Interviewer: The target is a DUF192 domain-containing protein from Paracoccus.

Target sequence: MKLRAATVFLALLAYNPSLALAATCHPDRALFQGRGAPVEVSVEIADSGKERARGLMFRRDLPPGQGMLFIYESPQPISFWMRNTLIPLDMIFIDARGEVRHVHPMAQPLDETEIPGAAPGDPEPERLMVLEVPGGDAARLGIRPGMVLSHPRLPQDGALAPCD

Starting nanobody: QVQLQESGGGLVQAGGSLRLSCAASERLSSFKAMGWFRQAPGREREFLAQITISSGRTYYAESVKDRTTISRDNAKNTVYLEMNNLNADDTGIYFCAAARRGFGIDEEKYGYWGQGTQVTVSS

Co-folded model of the target and the binder:
Amino acid sequence: MKLRAATVFLALLAYNPSLALAATCHPDRALFQGRGAPVEVSVEIADSGKERARGLMFRRDLPPGQGMLFIYESPQPISFWMRNTLIPLDMIFIDARGEVRHVHPMAQPLDETEIPGAAPGDPEPERLMVLEVPGGDAARLGIRPGMVLSHPRLPQDGALAPCD
Amino acid sequence: QVQLQESGGGLVQAGGSLRLSCAASERLSSFKAMGWFRQAPGREREFLAQITISSGRTYYAESVKDRTTISRDNAKNTVYLEMNNLNADDTGIYFCAAARRGFGIDEEKYGYWGQGTQVTVSS
């Protein structure tokens, strides 16, 4: 009578605690969670009127996986433009809970046409943060509406994915 | 040309109230938003309040939201700012601004500005 080695396979499964754990937040990282593996973007912060107005103006490049996180003092409707911006960008609009509510892909250099932070008819158009990444990076990284940001600058008591 | 004219400034006692008006030279519906900013002596201009013209939704700077109201009267092409419980830190030049092509709390979104009205809070 032969014994099966089934118990060995169960022990190996117990050593894969790679389930997505909430990462320690850091101001220089934007962590997005959704159905797949977490996505991280290294960020510069723009959190004053002057910094936000400057943004990524005059930059000649922005490496993949890097971006600028624009942070507002309170939730409000926001629009962006590409004034004095020399590279194409994706714009990721995030509400006060950290949910990605709208993605505007491939905003074109120097285009001053208004880019609203909310789709037409959105009953909750207020945004707290905007992440700008190189044009095409939102798609490449898989950042889509419904994904959730973890960042220490989100109000933690209302965040969908609070920091540890 | 768009013209914005502030009125209602002047000397106010501490603990008192500020009531400003901003008359626009055209219908308010031609703008997406109107707002109020102020500049205290030696400081940068700061956002106070915004009203979205189509919806009437209002937004306020956190530092003043408990004592500030922005409102409008479309028939008079006028936007108002009321602020209560004034103190010396409220002294400054108060500006009305209008945005036609965007909106937000940052002043670069506003393409049209009044000349400003002085408000002085005395003890």

Designer: Every structure and binding outcome here is a computed prediction, and none is measured.

Interviewer: Numbering sequentially along each chain, the nanobody's R57, in CDR2, forms a salt bridge with target E126. Does R57N make it stick better?

Designer: No, predicted binding is worse, and the variant has no reliable pose. Asparagine is short and neutral, so it probably cannot replace arginine's charge pairing. The starting design remains the baseline.

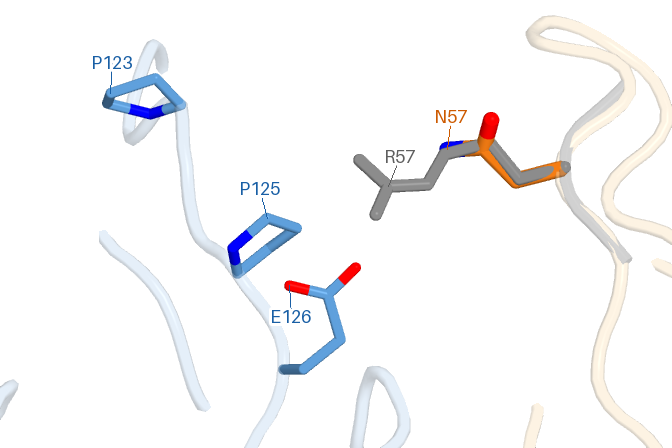
R57N overlaid on the earlier pose near target P123, P125 and E126, with the old side chain gray, the new one orange and target residues blue. Here and below, any dashes link polar atoms that lie close in one sampled model; the discussion ignores those that don't recur across predictions.

Interviewer: R57P/G104D changes that arginine along with a CDR3 glycine that grazes target P77. Would it compromise the hold?

Designer: Yes, the predicted hold weakens, with no dependable placement. Proline removes the positive charge, and aspartate adds a negative one beside a nonpolar ring. Either could be responsible.

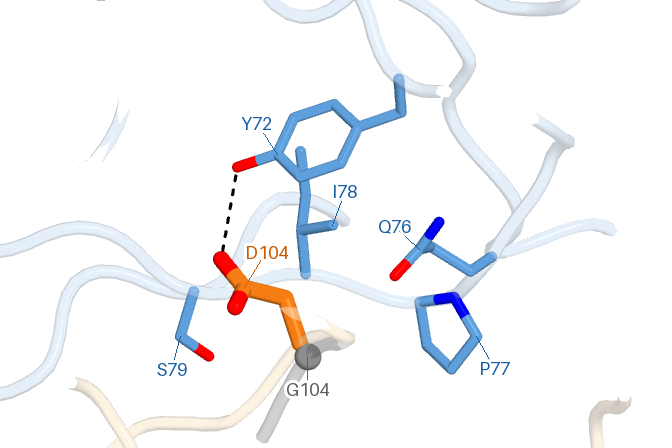
G104D beside target Y72, Q76, P77, I78 and S79.

Interviewer: D106, in CDR3, makes a salt bridge with target R52. Evaluate D106S: better, worse or equivalent?

Designer: A worse binder, by prediction, and its position is uncertain. Serine can hydrogen bond, but it presumably lacks the charge needed to hold that helix arginine.

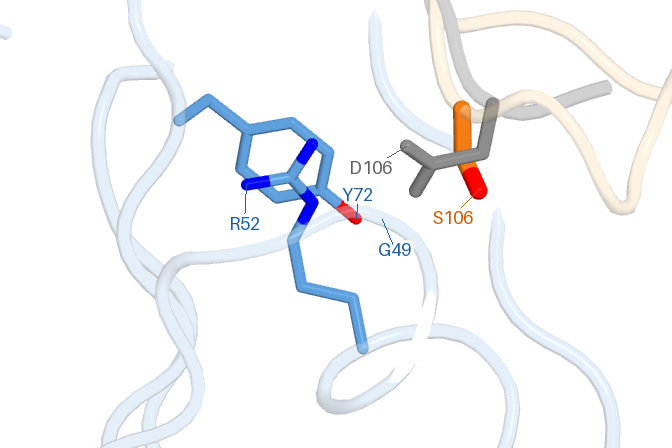
D106S near target G49, R52 and Y72.

Interviewer: In CDR2, Y59 lies against target Q76, P77 and E126, hydrogen bonding to the glutamate. In CDR3, F103 rests on target P77 and I78, and its backbone bonds to target S79. Would Y59N/F103W mature affinity?

Designer: No, predicted affinity erodes, and no clear pose emerges. Asparagine gives up tyrosine's broad ring, while tryptophan may be too bulky, but I cannot separate the two effects.

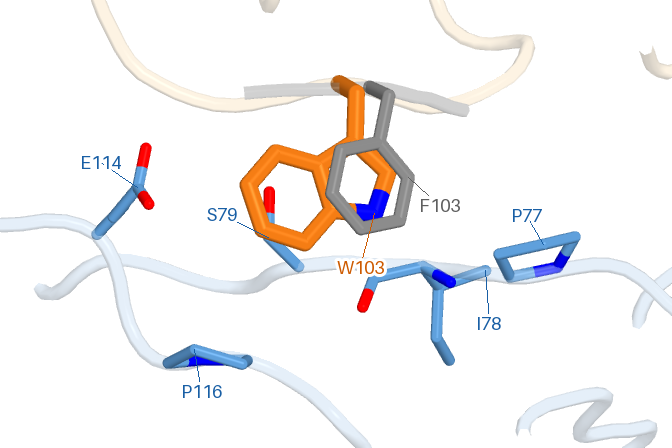
F103W with target P77, I78, S79, E114 and P116.

Interviewer: F103H/G104Q replaces the same phenylalanine and the glycine skimming target P77. Does that improve binding?

Designer: No, predicted binding stays roughly where it was. H103 still touches target P77 but loses I78 and the backbone bond to S79, while Q104 picks up the I78 contact. The nanobody's K32 also loses its salt bridge to target E114. Gains and losses may cancel, and the baseline stands.

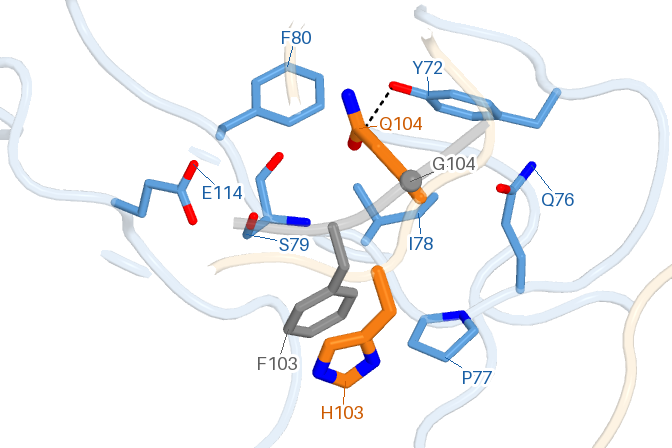
F103H/G104Q among target Y72, Q76, P77, I78, S79, F80 and E114.

Interviewer: G102, in CDR3, only brushes target S79 and E114, while F103 covers target P77 and I78. Would G102I/F103I loosen the grip?

Designer: Unlikely; the grip is predicted to tighten. I102 packs against target W81 and E114, and I103 preserves the phenylalanine's contacts, backbone bond included. The nanobody's Y59 gains hydrogen bonds to target S74 and Q76, though its R101 loses one to the backbone of target E112. Filling the space beside the tryptophan plausibly helps, but the mutations share the credit. This variant becomes the baseline.

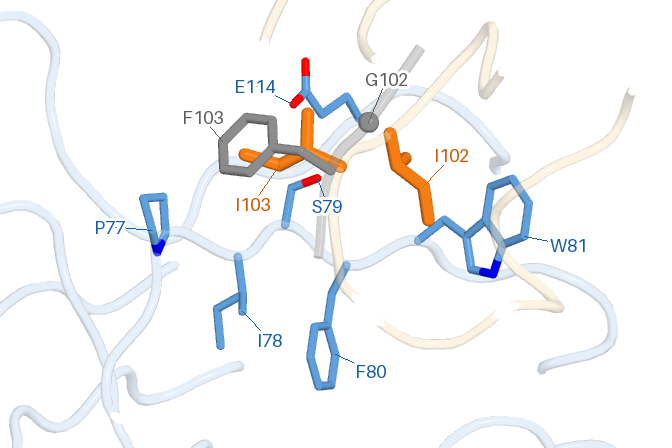
G102I/F103I against target P77, I78, S79, F80, W81 and E114.

Interviewer: D106 still pairs with target R52. Is D106T better, worse or equivalent?

Designer: Far worse in the prediction, with no trustworthy pose. Threonine, like serine, offers a neutral hydroxyl, which again suggests that the charge matters.

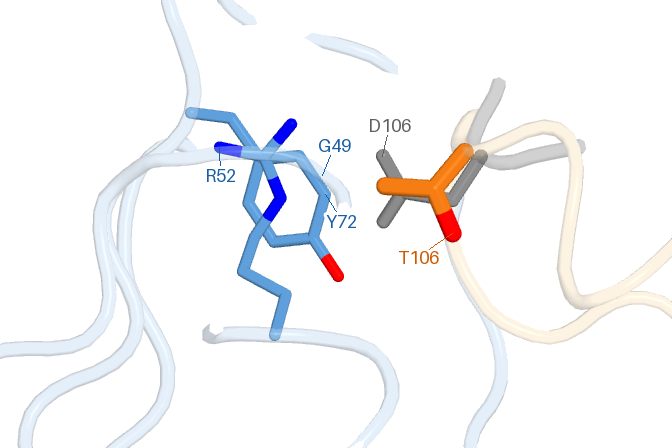
D106T overlaid on the earlier pose near target G49, R52 and Y72.

Interviewer: I103D/D106H changes the residue lying on target P77 and I78 and the partner of target R52. Is that affinity-maturing?

Designer: No, computed affinity drops sharply, and the complex is unresolved. The variant puts a charge on a nonpolar patch and removes the acid facing the arginine. Both could hurt.

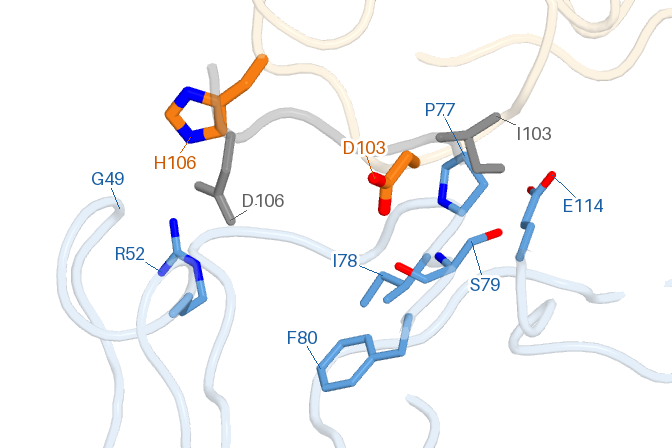
I103D/D106H with target G49, R52, P77, I78, S79, F80 and E114.

Interviewer: I102 sits against target W81 and E114. Does I102V make the nanobody stick better?

Designer: Yes, predicted binding improves. Valine keeps both contacts and adds target S79 and F80. It is branched like isoleucine but one carbon smaller, which may let the loop settle closer. The baseline now carries V102 and I103.

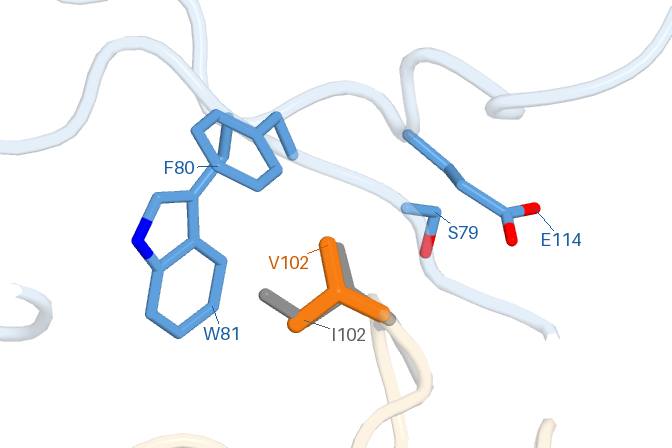
I102V beside target S79, F80, W81 and E114.

Interviewer: In this baseline, R57 lies on target P77 and P125 and pairs with E126, while D106 pairs with target R52. Would R57K/D106Y compromise the hold?

Designer: Yes, severely, according to the prediction, which offers no firm pose. Lysine keeps the positive charge, but tyrosine removes the acid at 106. Other neutral replacements there already fare poorly, so this says little about lysine itself.

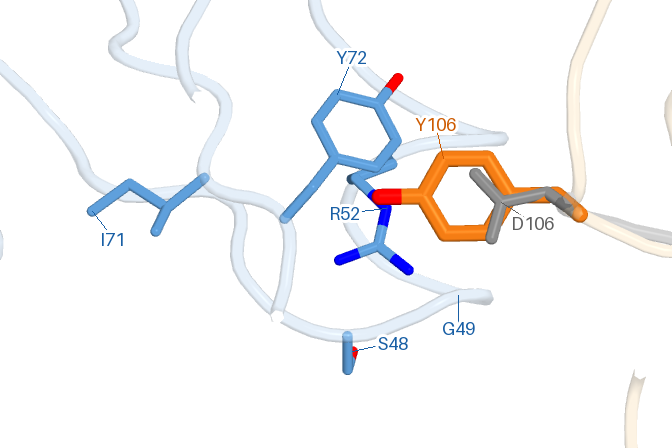
D106Y overlaid on the earlier pose near target S48, G49, R52, I71 and Y72.

Interviewer: V102 contacts target S79, F80, W81 and E114. How do you rate V102Y?

Designer: As a much worse predicted binder, with no reliable placement. Since valine also outperforms isoleucine, I infer a shallow space that cannot accommodate an aromatic ring.

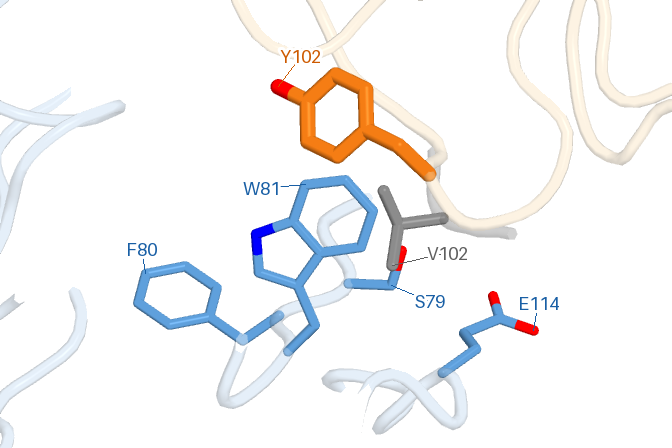
V102Y with target S79, F80, W81 and E114.

Interviewer: Take D106S on the present baseline, where the aspartate still bridges to target R52. Does it mature affinity?

Designer: No, modelled affinity falls steeply, and the pose is again uncertain. The packing at 102 and 103 apparently cannot make up for the missing charge pair.

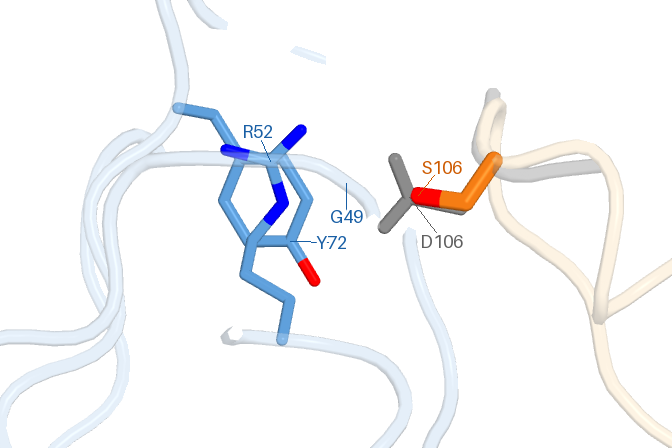
D106S overlaid on the earlier pose beside target G49, R52 and Y72.

Interviewer: In CDR3, R101 now leans on target W81 and E112, forming a salt bridge with the latter, and E108 touches target A53. Does R101L/E108I improve binding?

Designer: No, predicted binding is far worse, without a convincing pose. Leucine cannot pair with the glutamate, and isoleucine may sit poorly against the helix. Which matters more is unknown.

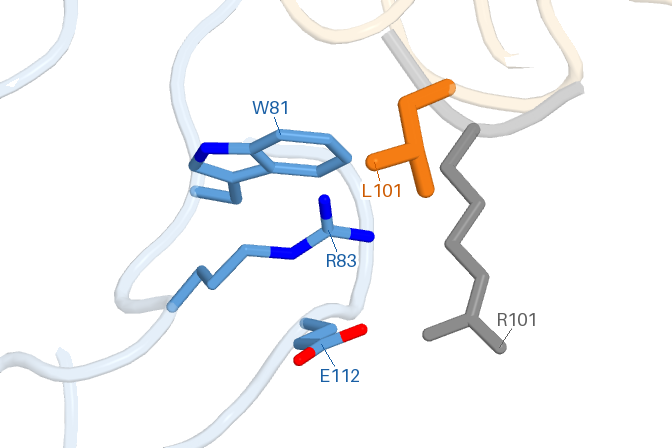
R101L overlaid on the earlier pose near target W81, R83 and E112.

Interviewer: K32, in CDR1, lies against target E114 and forms a salt bridge with it. Would K32S weaken the hold?

Designer: Yes, it is expected to weaken greatly, and no dependable complex appears. Serine has neither lysine's charge nor its reach. Yet F103H/G104Q loses that bridge at little net cost, so the bridge alone may not explain this.

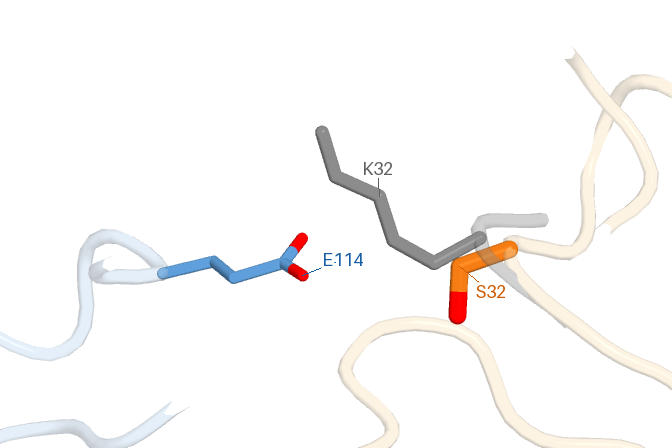
K32S beside target E114.

Interviewer: G104 makes only glancing contact with target Q76 and P77. Evaluate G104P.

Designer: A far worse binder by prediction, with no settled pose. Such light contacts don't explain it. Glutamine is tolerated here alongside H103, so I suspect that proline's rigid backbone distorts the loop.

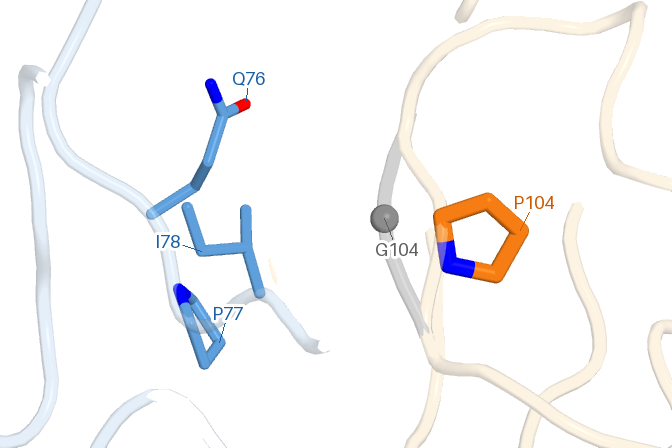
G104P near target Q76, P77 and I78.

Interviewer: Would D106R, replacing the acid paired with target R52, count as affinity-maturing?

Designer: No, predicted affinity erodes heavily, and the nanobody has no clear placement. Reversing the charge probably turns attraction into repulsion, though simply losing the acid could suffice.

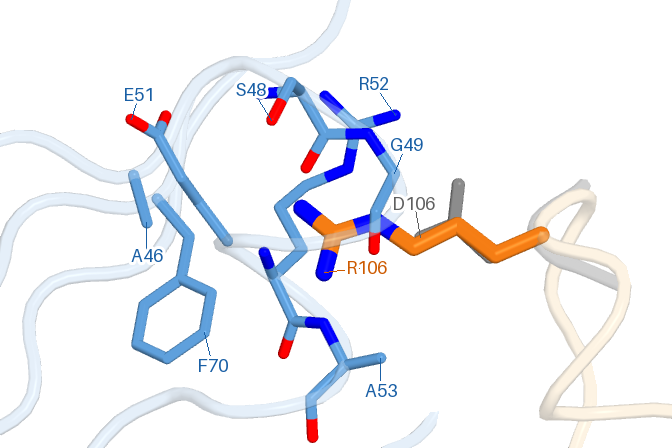
D106R overlaid on the earlier pose among target A46, S48, G49, E51, R52, A53 and F70.

Interviewer: I105, in CDR3, packs against target Y72 and Q76. Does I105H make the nanobody stick better?

Designer: Yes, predicted binding improves greatly. H105 leaves target Y72 but stays against Q76 and hydrogen bonds to it through its own backbone. The nanobody's R57 gains a bond to the backbone of target P123, and its Y59 packs against and bonds to target E126 while releasing S74. V102 loses target S79 and F80. A polar ring may suit the glutamine's surroundings, and the scattered changes suggest that the whole interface reseats. This variant becomes the baseline.

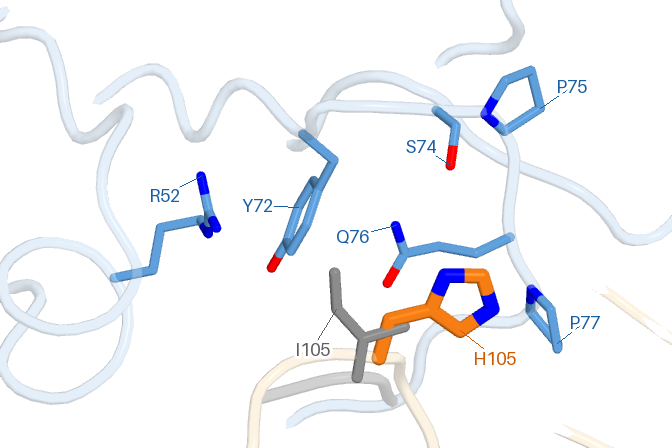
I105H with target R52, Y72, S74, P75, Q76 and P77.

Interviewer: Which design is best overall?

Designer: The one carrying G102V/F103I/I105H. It is predicted to bind far better than the starting nanobody, with a confidently modelled interface.

Final sequence: QVQLQESGGGLVQAGGSLRLSCAASERLSSFKAMGWFRQAPGREREFLAQITISSGRTYYAESVKDRTTISRDNAKNTVYLEMNNLNADDTGIYFCAAARRVIGHDEEKYGYWGQGTQVTVSS

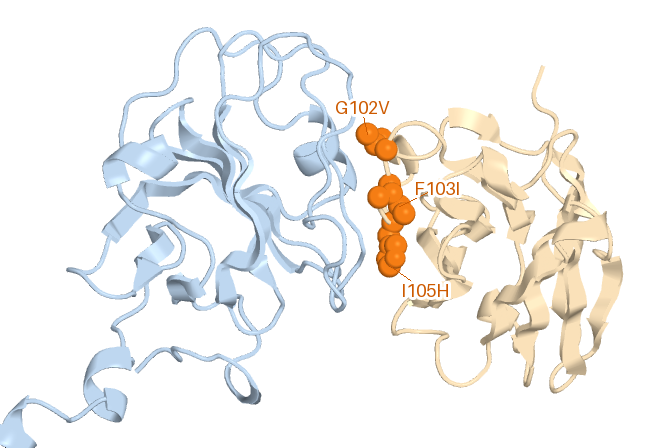
The whole final complex, with the target pale blue, the nanobody pale orange and the side chains that differ from the start as orange spheres.

Interviewer: What does this target want from a binder?

Designer: The predictions favor compact CDR3 packing along the target loop from Q76 to W81. That means a small branched residue at binder position 102, preferably valine, against target W81 and E114. Isoleucine suits 103, covering target P77 and I78 with its backbone bonded to S79, although that mutation is never isolated. Histidine is favored at 105, beside target Q76.

Around that core, they favor complementary charges. The best supported is binder D106 with target R52, followed by binder R57 with target E126 and binder K32 with target E114. The binder's R101, pairing with target E112, and Y59, lying on target P77 and E126, look worth keeping, though each is changed only alongside another mutation. The framework's E44 pairs with target K50 and binder K109 bonds to the backbone of target S79, but neither is varied.

The predictions argue against a neutral or positive residue at 106, a short neutral one at 32 or 57, a large ring at 102 and proline at 104.